# Remodelling a minibinder against an Actinomycetes protein

The starting design was a 69-residue minibinder with three helices, modelled against an unannotated protein from an Actinomycetes bacterium, or possibly one domain of that protein.

Target sequence: MTSQDTKISSDEFRRVCGHYVTGVGVVTAMVENSPIGFSINSFTSVSLDPLLVSFYAAHTSSTWAQMKHSEFFAVNILSESQHELISVFSKKGIDRFAGLDWEHSPVTGSPLLSNTSGWIDCRISQVQDIGDHHLIVGEVLGLHAVSDIAPLAYYRGKFVSLAS

Starting binder: NEELVKIMKEAFKRFLEGKAEELLEKKGKEEVEEFFEEIKRRLNEYEIPEEIRELRVEFIREYKERLRR

Predicted structure:
Amino acid sequence: MTSQDTKISSDEFRRVCGHYVTGVGVVTAMVENSPIGFSINSFTSVSLDPLLVSFYAAHTSSTWAQMKHSEFFAVNILSESQHELISVFSKKGIDRFAGLDWEHSPVTGSPLLSNTSGWIDCRISQVQDIGDHHLIVGEVLGLHAVSDIAPLAYYRGKFVSLAS
Amino acid sequence: NEELVKIMKEAFKRFLEGKAEELLEKKGKEEVEEFFEEIKRRLNEYEIPEEIRELRVEFIREYKERLRR
Repeated sequence: MTSQDTKISSDEFRRVCGHYVTGVGVVTAMVENSPIGFSINSFTSVSLDPLLVSFYAAHTSSTWAQMKHSEFFAVNILSESQHELISVFSKKGIDRFAGLDWEHSPVTGSPLLSNTSGWIDCRISQVQDIGDHHLIVGEVLGLHAVSDIAPLAYYRGKFVSLAS
Repeated sequence: NEELVKIMKEAFKRFLEGKAEELLEKKGKEEVEEFFEEIKRRLNEYEIPEEIRELRVEFIREYKERLRR
């Protein structure tokens, strides 16, 4: 019964992990002719041959539950001016794409958000269960970076800009 | 390679061909051509495997040939 007294709390875990600065992205896809998406800070490059990337989605993510049927997704790398999109892509019960400028990828059709620092267009390669999350691995079908657009960063629970 | 062609053809039909047909109905052939020229421009800007770029350009060409009938 004393093991619970020594268990690291979720709050302490999140606090310490927040010291590892990340970028911020929005994963987008088309499902039944409708765009869907959700925000992530867990993007990682995985492999150079084949070109693979990854991110995590919670088992409780209703958006991922829909997106897994699309076969494709894009990771939109947010710019420093786009911190407000995170709240949009975290809210339930709204049309997250209302009022956003976006275009279909010319490769897969996945939504590419305007004014991002770049994007990575993928097909789903692997999905694994890891603890309370899915690990999603994508095979890269195309990518683009917009020169000199500063990225959005996430550090200790706050959105920050990189020093210039 | 055959799996990649199938995947890219399905993506083309789902999104790009559908948009082109909508433009054809509402606007006309000139707007469809402008749309595909913009898609080709974006394909040249992006870092895409050459075989994927070639497939996309070929699918656009095939659609345009159908449009002329």

The binder sat around a target loop formed by Pro106, Val107 and Thr108. Its Ile39, Arg42, Leu43 and Tyr46 met Pro106, while its Met8, Ile48 and Arg56 met Val107. Helix 1 also reached the target's Phe72 and Met30, and helix 3 reached its Leu141. Binder Arg42 formed a salt bridge with target Glu103, and binder Glu47 made a backbone-to-backbone hydrogen bond with target Leu143.

All structures and effects described here were computed, and none was confirmed by experiment. Each mutant was built from the best design up to that point, called the reference, and compared with it.

## 1. E45K and R56H

Together, E45K and R56H were predicted to be beneficial. In helix 2, Glu45 had only grazed the target's His144, and Lys45 made no consistent contact. In helix 3, His56 still touched target Val107 but lacked the arginine's hydrogen bonds to the backbone of Pro106 and Val107. Elsewhere, binder Met8 reached target Leu141, and binder Arg14 engaged target Phe72 and the Ser70 backbone. These additions may have outweighed the lost bonds. Both replacements entered the reference.

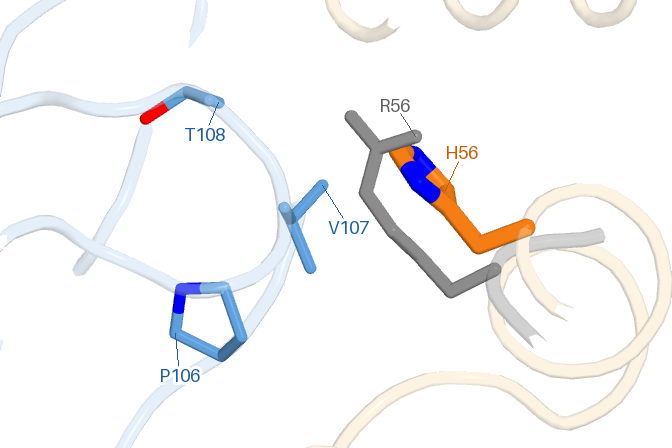
R56H is shown near Pro106, Val107 and Thr108, with the old side chain gray, the new one orange and target residues blue. Here and below, any dashes link polar atoms that lie close in one sampled model; the discussion ignores those that don't recur across predictions.

## 2. L43M and E47S

Predicted affinity increased with L43M and E47S. Leu43 had touched the target's Pro106, and the longer, more flexible methionine reached Val107 as well. Ser47 kept the glutamate's backbone bond and contact with target Leu143. Binder Phe12 also met Val107, His56 traded its Val107 contact for a hydrogen bond to the Pro106 backbone, and Arg14 lost its contacts. Fuller burial of Val107 may have helped, although neither replacement was tested alone. Both were carried forward.

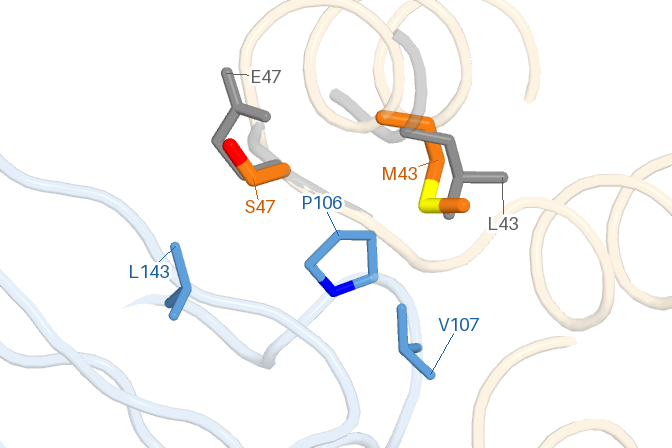
L43M and E47S are shown with target Pro106, Val107 and Leu143.

## 3. I7L and I48L

Combining I7L with I48L gave a large predicted loss, and the mutant could not be docked reliably. Ile7 in helix 1 had rested against the target's Phe72, and Ile48 in the loop against its Val107. Leucine is just as nonpolar but branches farther from the backbone, so shape may have mattered at one or both positions. The reference was retained.

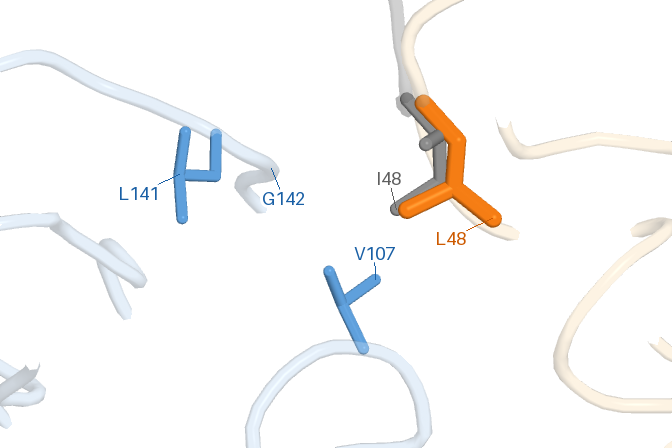
I48L is shown beside target Val107, Leu141 and Gly142.

## 4. A11L and M43H

A11L with M43H was predicted to be highly damaging, leaving no credible binding arrangement. The small Ala11 had lain against target Phe72, where leucine might not fit. Histidine put a polar ring where Met43 had covered target Pro106 and Val107. Either could have been responsible, and both were discarded.

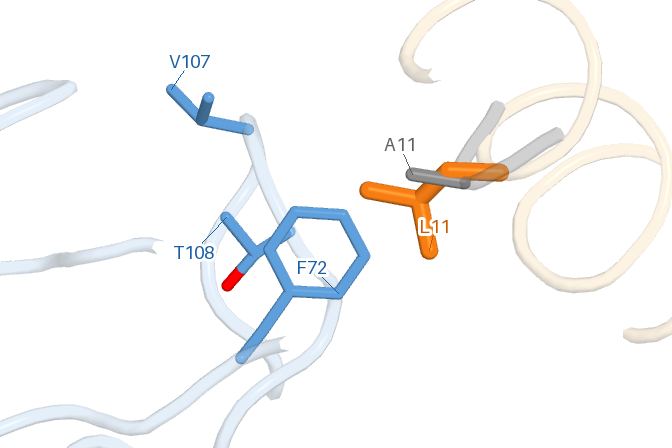
A11L is shown near target Phe72, Val107 and Thr108.

## 5. Y46F

Predicted binding was essentially unchanged by Y46F. Like the tyrosine, this loop phenylalanine lay against the target's Pro106, Trp119 and His144, and binder Lys19 picked up a contact with target His104. The ring therefore appeared to do the work, with little help from the hydroxyl. Tyr46 stayed in the reference.

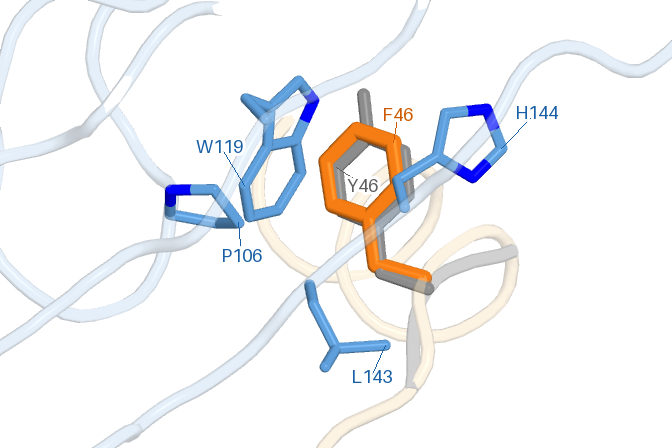
Y46F is shown among target Pro106, Trp119, Leu143 and His144.

## 6. F15Y

F15Y produced a predicted gain. In the reference, Phe15 of helix 1 had touched the target's His104, Pro106 and Gly109. Tyrosine gave up Pro106, kept the others and reached Met30 and Thr108. A close approach between the negative charges of binder Glu38 and target Glu103 also disappeared. No hydrogen bond from the new hydroxyl was evident, so better seating of the ring was a plausible cause. This mutant became the reference.

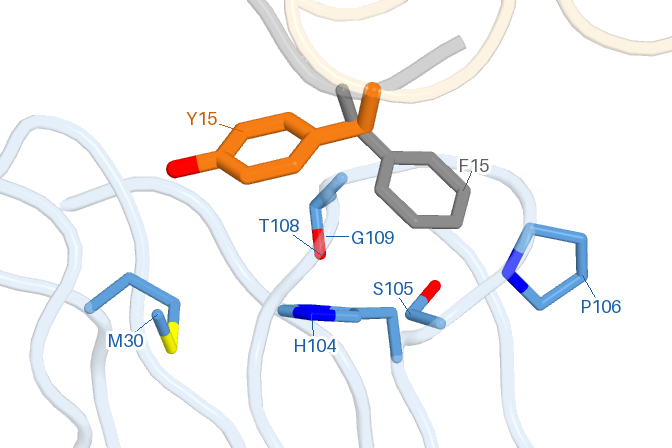
F15Y is shown with target Met30, His104, Ser105, Pro106, Thr108 and Gly109.

## 7. P49F and I52K

Predicted affinity fell sharply with P49F and I52K, and the binder's placement became uncertain. Pro49 in the loop and Ile52 in helix 3 had both contacted the target's Leu141. Phenylalanine added bulk and removed proline's backbone constraint, while lysine brought a charge to a nonpolar contact. Their effects could not be separated, and neither was kept.

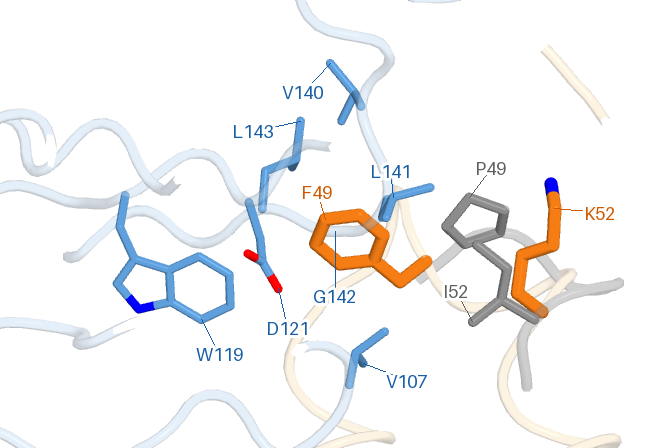
P49F and I52K, overlaid on the reference pose, are shown near target Val107, Trp119, Leu141 and Leu143.

## 8. M8R and Y15N

The pair M8R and Y15N was predicted to be strongly deleterious, and no dependable complex emerged. Met8 had spanned the target's Val107 and Leu141, an unlikely home for charged arginine. Asparagine was probably too small to replace the Tyr15 ring across target Met30, His104, Thr108 and Gly109. The reference stood.

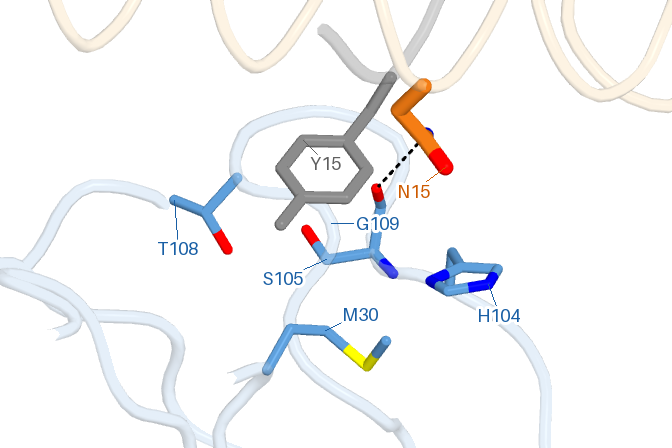
Y15N is shown near target Met30, His104, Ser105, Thr108 and Gly109.

## 9. I52F

On its own, I52F caused a large predicted loss, with no trustworthy placement of the binder. Phenylalanine was nonpolar like the isoleucine that had met target Leu141, so hydrophobicity alone seemed insufficient. The broad, rigid ring probably fitted this space poorly. Ile52 was retained.

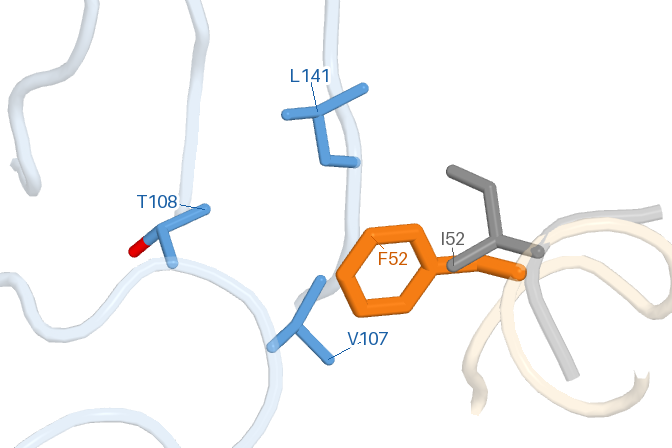
I52F, overlaid on the reference pose, is shown with target Val107, Thr108 and Leu141.

## 10. Y15F and S47E

Y15F and S47E, which restored the starting residues, reduced predicted binding. Phe15 lost the target's Met30 and picked up Pro106, and binder Glu38 again approached the like charge of target Glu103. Glu47 held target Leu143 as serine had. Given mutant 6, losing the tyrosine could have been enough to explain the decline. Neither reversion was adopted.

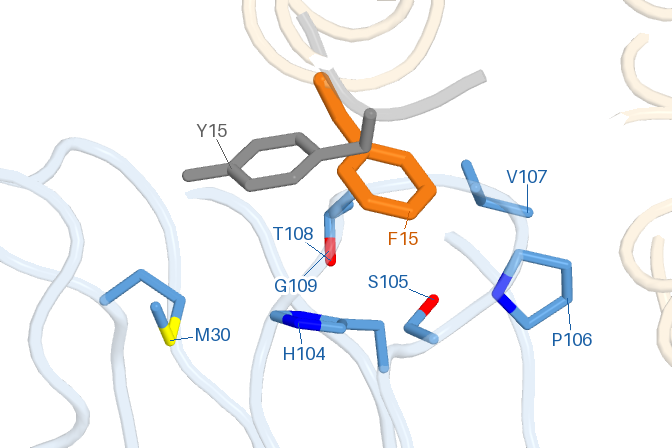
Y15F is shown with target Met30 and the stretch from His104 to Gly109.

## 11. M43F

M43F was predicted to be severely damaging. Phenylalanine still touched the target's Pro106 and Val107, as methionine had, but binder Phe12 lost its contact with Val107. The stiff ring may have crowded neighboring side chains, although the contacts explained little of so large an effect. Met43 remained.

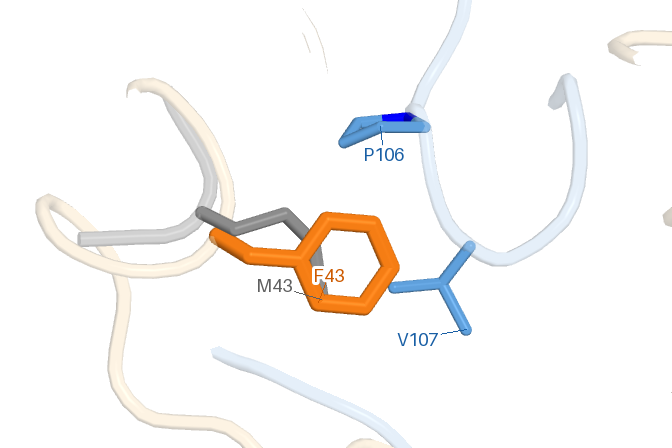
M43F is shown beside target Pro106 and Val107.

## 12. Y15F and I48V

Predicted affinity decreased when Y15F was paired with I48V. Phe15 met the target's Pro106 in place of Met30 and Thr108, while the shorter Val48 kept isoleucine's contact with target Val107. The result again fitted a preference for tyrosine at position 15 and left valine's own effect unresolved. The reference did not change.

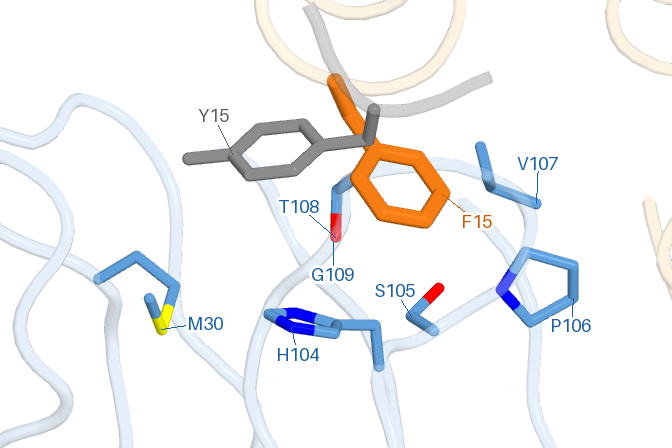
Y15F is shown against target Met30 and residues His104 through Gly109.

## 13. I7N and R42E

A large predicted loss followed I7N and R42E, and the model settled on no convincing complex. Polar asparagine replaced an isoleucine that had touched target Phe72 and Arg123. In helix 2, Arg42 had formed a salt bridge with target Glu103 and a hydrogen bond to the His104 backbone. Glutamate could supply neither and would probably repel Glu103. Blame could not be apportioned, and both replacements were dropped.

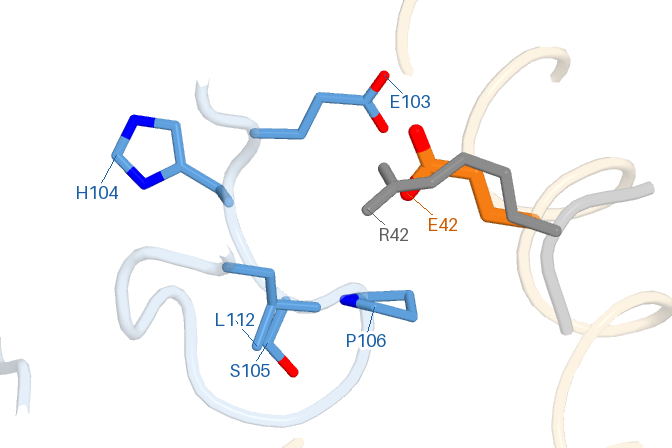
R42E is shown near target Glu103, His104, Ser105, Pro106 and Leu112.

## 14. L16F and I52Y

Predicted binding was greatly reduced by L16F with I52Y. Leu16 in helix 1 had merely brushed target Pro106, whereas Phe16 lay against His104, Ser105 and Pro106. Tyr52 met target Val107 instead of Leu141. Binder Ala11 shifted from Phe72 to Thr108, Met8 lost Leu141, and Phe12 lost Val107. The added bulk appeared to displace helix 1, in keeping with the poor result for a ring at position 52 in mutant 9. Neither replacement was kept.

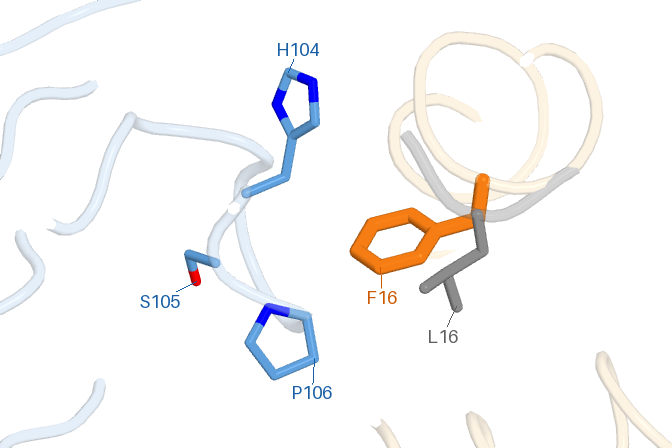
L16F is shown with target His104, Ser105 and Pro106, with the reference binder overlaid on the mutant's pose.

## 15. M43I and Y46K

M43I and Y46K together were predicted to be highly deleterious, and the binding mode was left undefined. Isoleucine, branched near the backbone, may have lacked methionine's reach across target Pro106 and Val107. Lysine substituted a flexible, charged chain for the ring that had met target Pro106, Trp119 and His144. The reference was preserved.

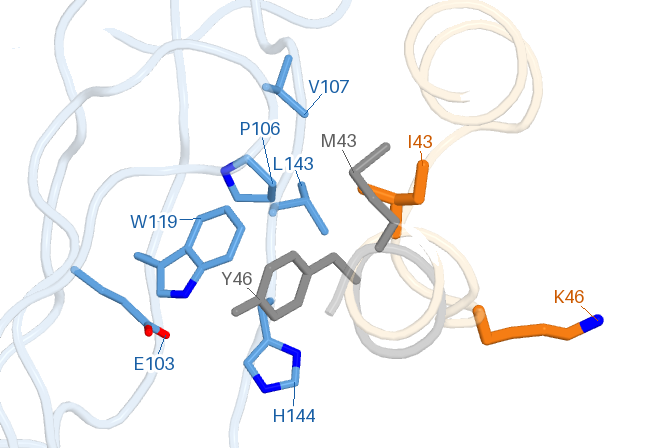
M43I and Y46K, overlaid on the reference pose, are shown near target Glu103, Pro106, Val107, Trp119, Leu143 and His144.

## 16. I52E

I52E alone lowered predicted affinity steeply and yielded no reliable model of the complex. A carboxylate beside target Leu141 would shed water without gaining a partner from that side chain. Since mutants bearing lysine, phenylalanine or tyrosine here had also fared badly, the position seemed to need a compact aliphatic residue. Isoleucine stayed.

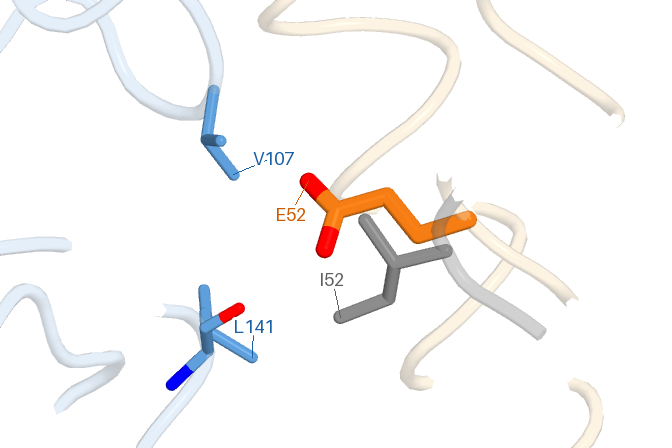
I52E is shown beside target Val107 and Leu141.

## 17. M8D

The single replacement M8D brought a large predicted loss, and the binder could not be positioned with confidence. Short, charged aspartate was presumably unable to reproduce methionine's nonpolar bridge between target Val107 and Leu141, a reading also consistent with the arginine in mutant 8. Met8 was retained.

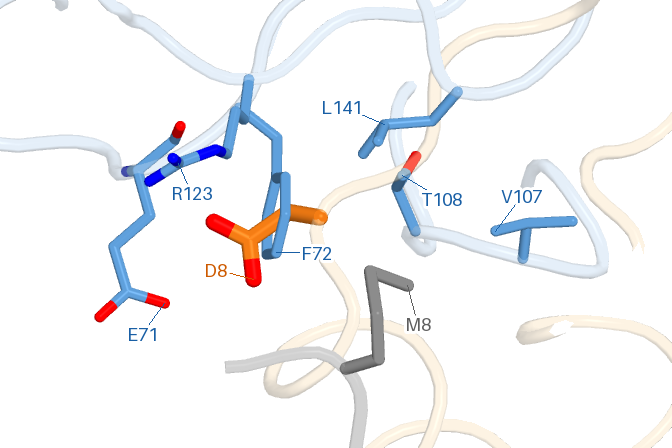
M8D, overlaid on the reference pose, is shown near target Phe72, Val107, Thr108, Arg123 and Leu141.

## 18. F12N and Y46K

F12N combined with Y46K was predicted to be very damaging, with no well-supported docking. Phe12 in helix 1 had covered target Val107, and Tyr46 had met target Pro106, Trp119 and His144. Removing both rings probably stripped nonpolar cover from the target loop, although lysine at position 46 was never tested alone. Both replacements were set aside.

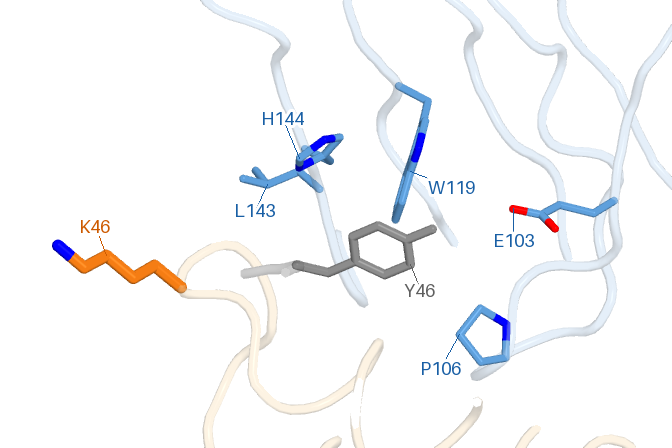
Y46K, overlaid on the reference pose, is shown with target Glu103, Pro106, Trp119, Leu143 and His144.

## 19. Y15L and S47P

With Y15L and S47P, predicted binding was sharply reduced, and the binder's position was unresolved. Leucine lacked the flat ring that had extended from target His104 to Met30. Proline has no backbone NH and restricts the chain, so it may have disrupted the bond to target Leu143 that serine and glutamate both supported. The reference was left as it was.

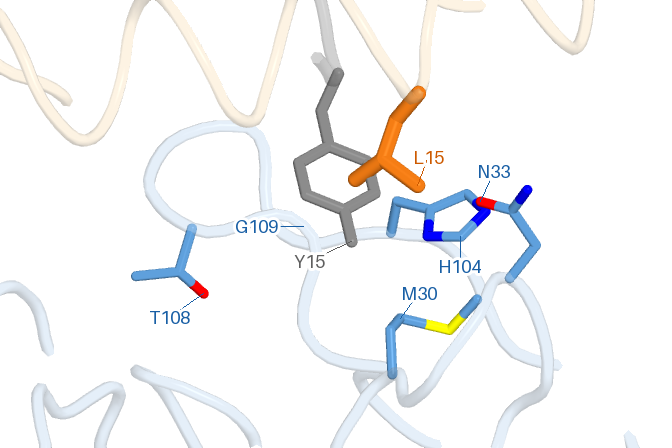
Y15L is shown near target Met30, Asn33, His104, Thr108 and Gly109.

## The final design and what the target favored

The best design was mutant 6, which carried F15Y, L43M, E45K, E47S and R56H. It showed a large predicted gain over the start, and its interface was modelled with confidence.

Final binder: NEELVKIMKEAFKRYLEGKAEELLEKKGKEEVEEFFEEIKRRMNKYSIPEEIRELHVEFIREYKERLRR

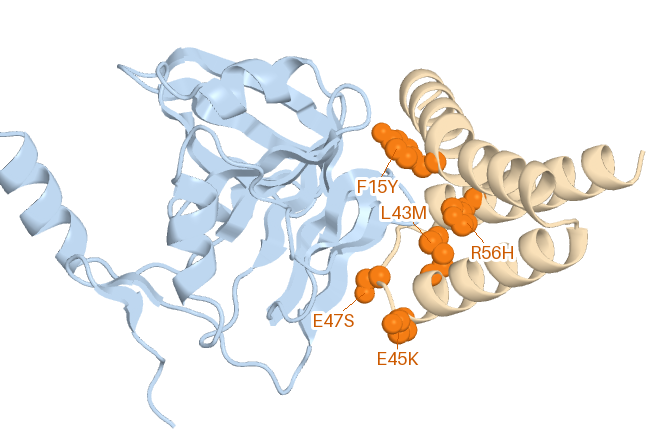
The final complex is shown with the target pale blue, the binder pale orange and side chains that differ from the start as orange spheres.

The predictions favored a close-fitting nonpolar enclosure around the target's Pro106 and Val107, built from binder Met8, Phe12, Ile39, Met43, Tyr46 and Ile48. Binder Pro49 and Ile52 covered target Leu141, and Ile7 and the small Ala11 met target Phe72. Tyrosine was preferred at position 15, where it reached target Met30 and Thr108, whereas either tyrosine or phenylalanine served at position 46.

The polar anchors of the favored model were binder Arg42, paired with target Glu103 and the His104 backbone, binder His56, bonded to the Pro106 backbone, and the main chain of position 47, bonded to target Leu143.

Single replacements argued most clearly against a negative charge at positions 8 and 52 and a phenyl ring at positions 43 and 52. Less directly, paired replacements cautioned against removing the rings at 12, 15 and 46, reversing the charge at 42, enlarging 11, swapping the isoleucines at 7 and 48 for leucine, or placing proline at 47.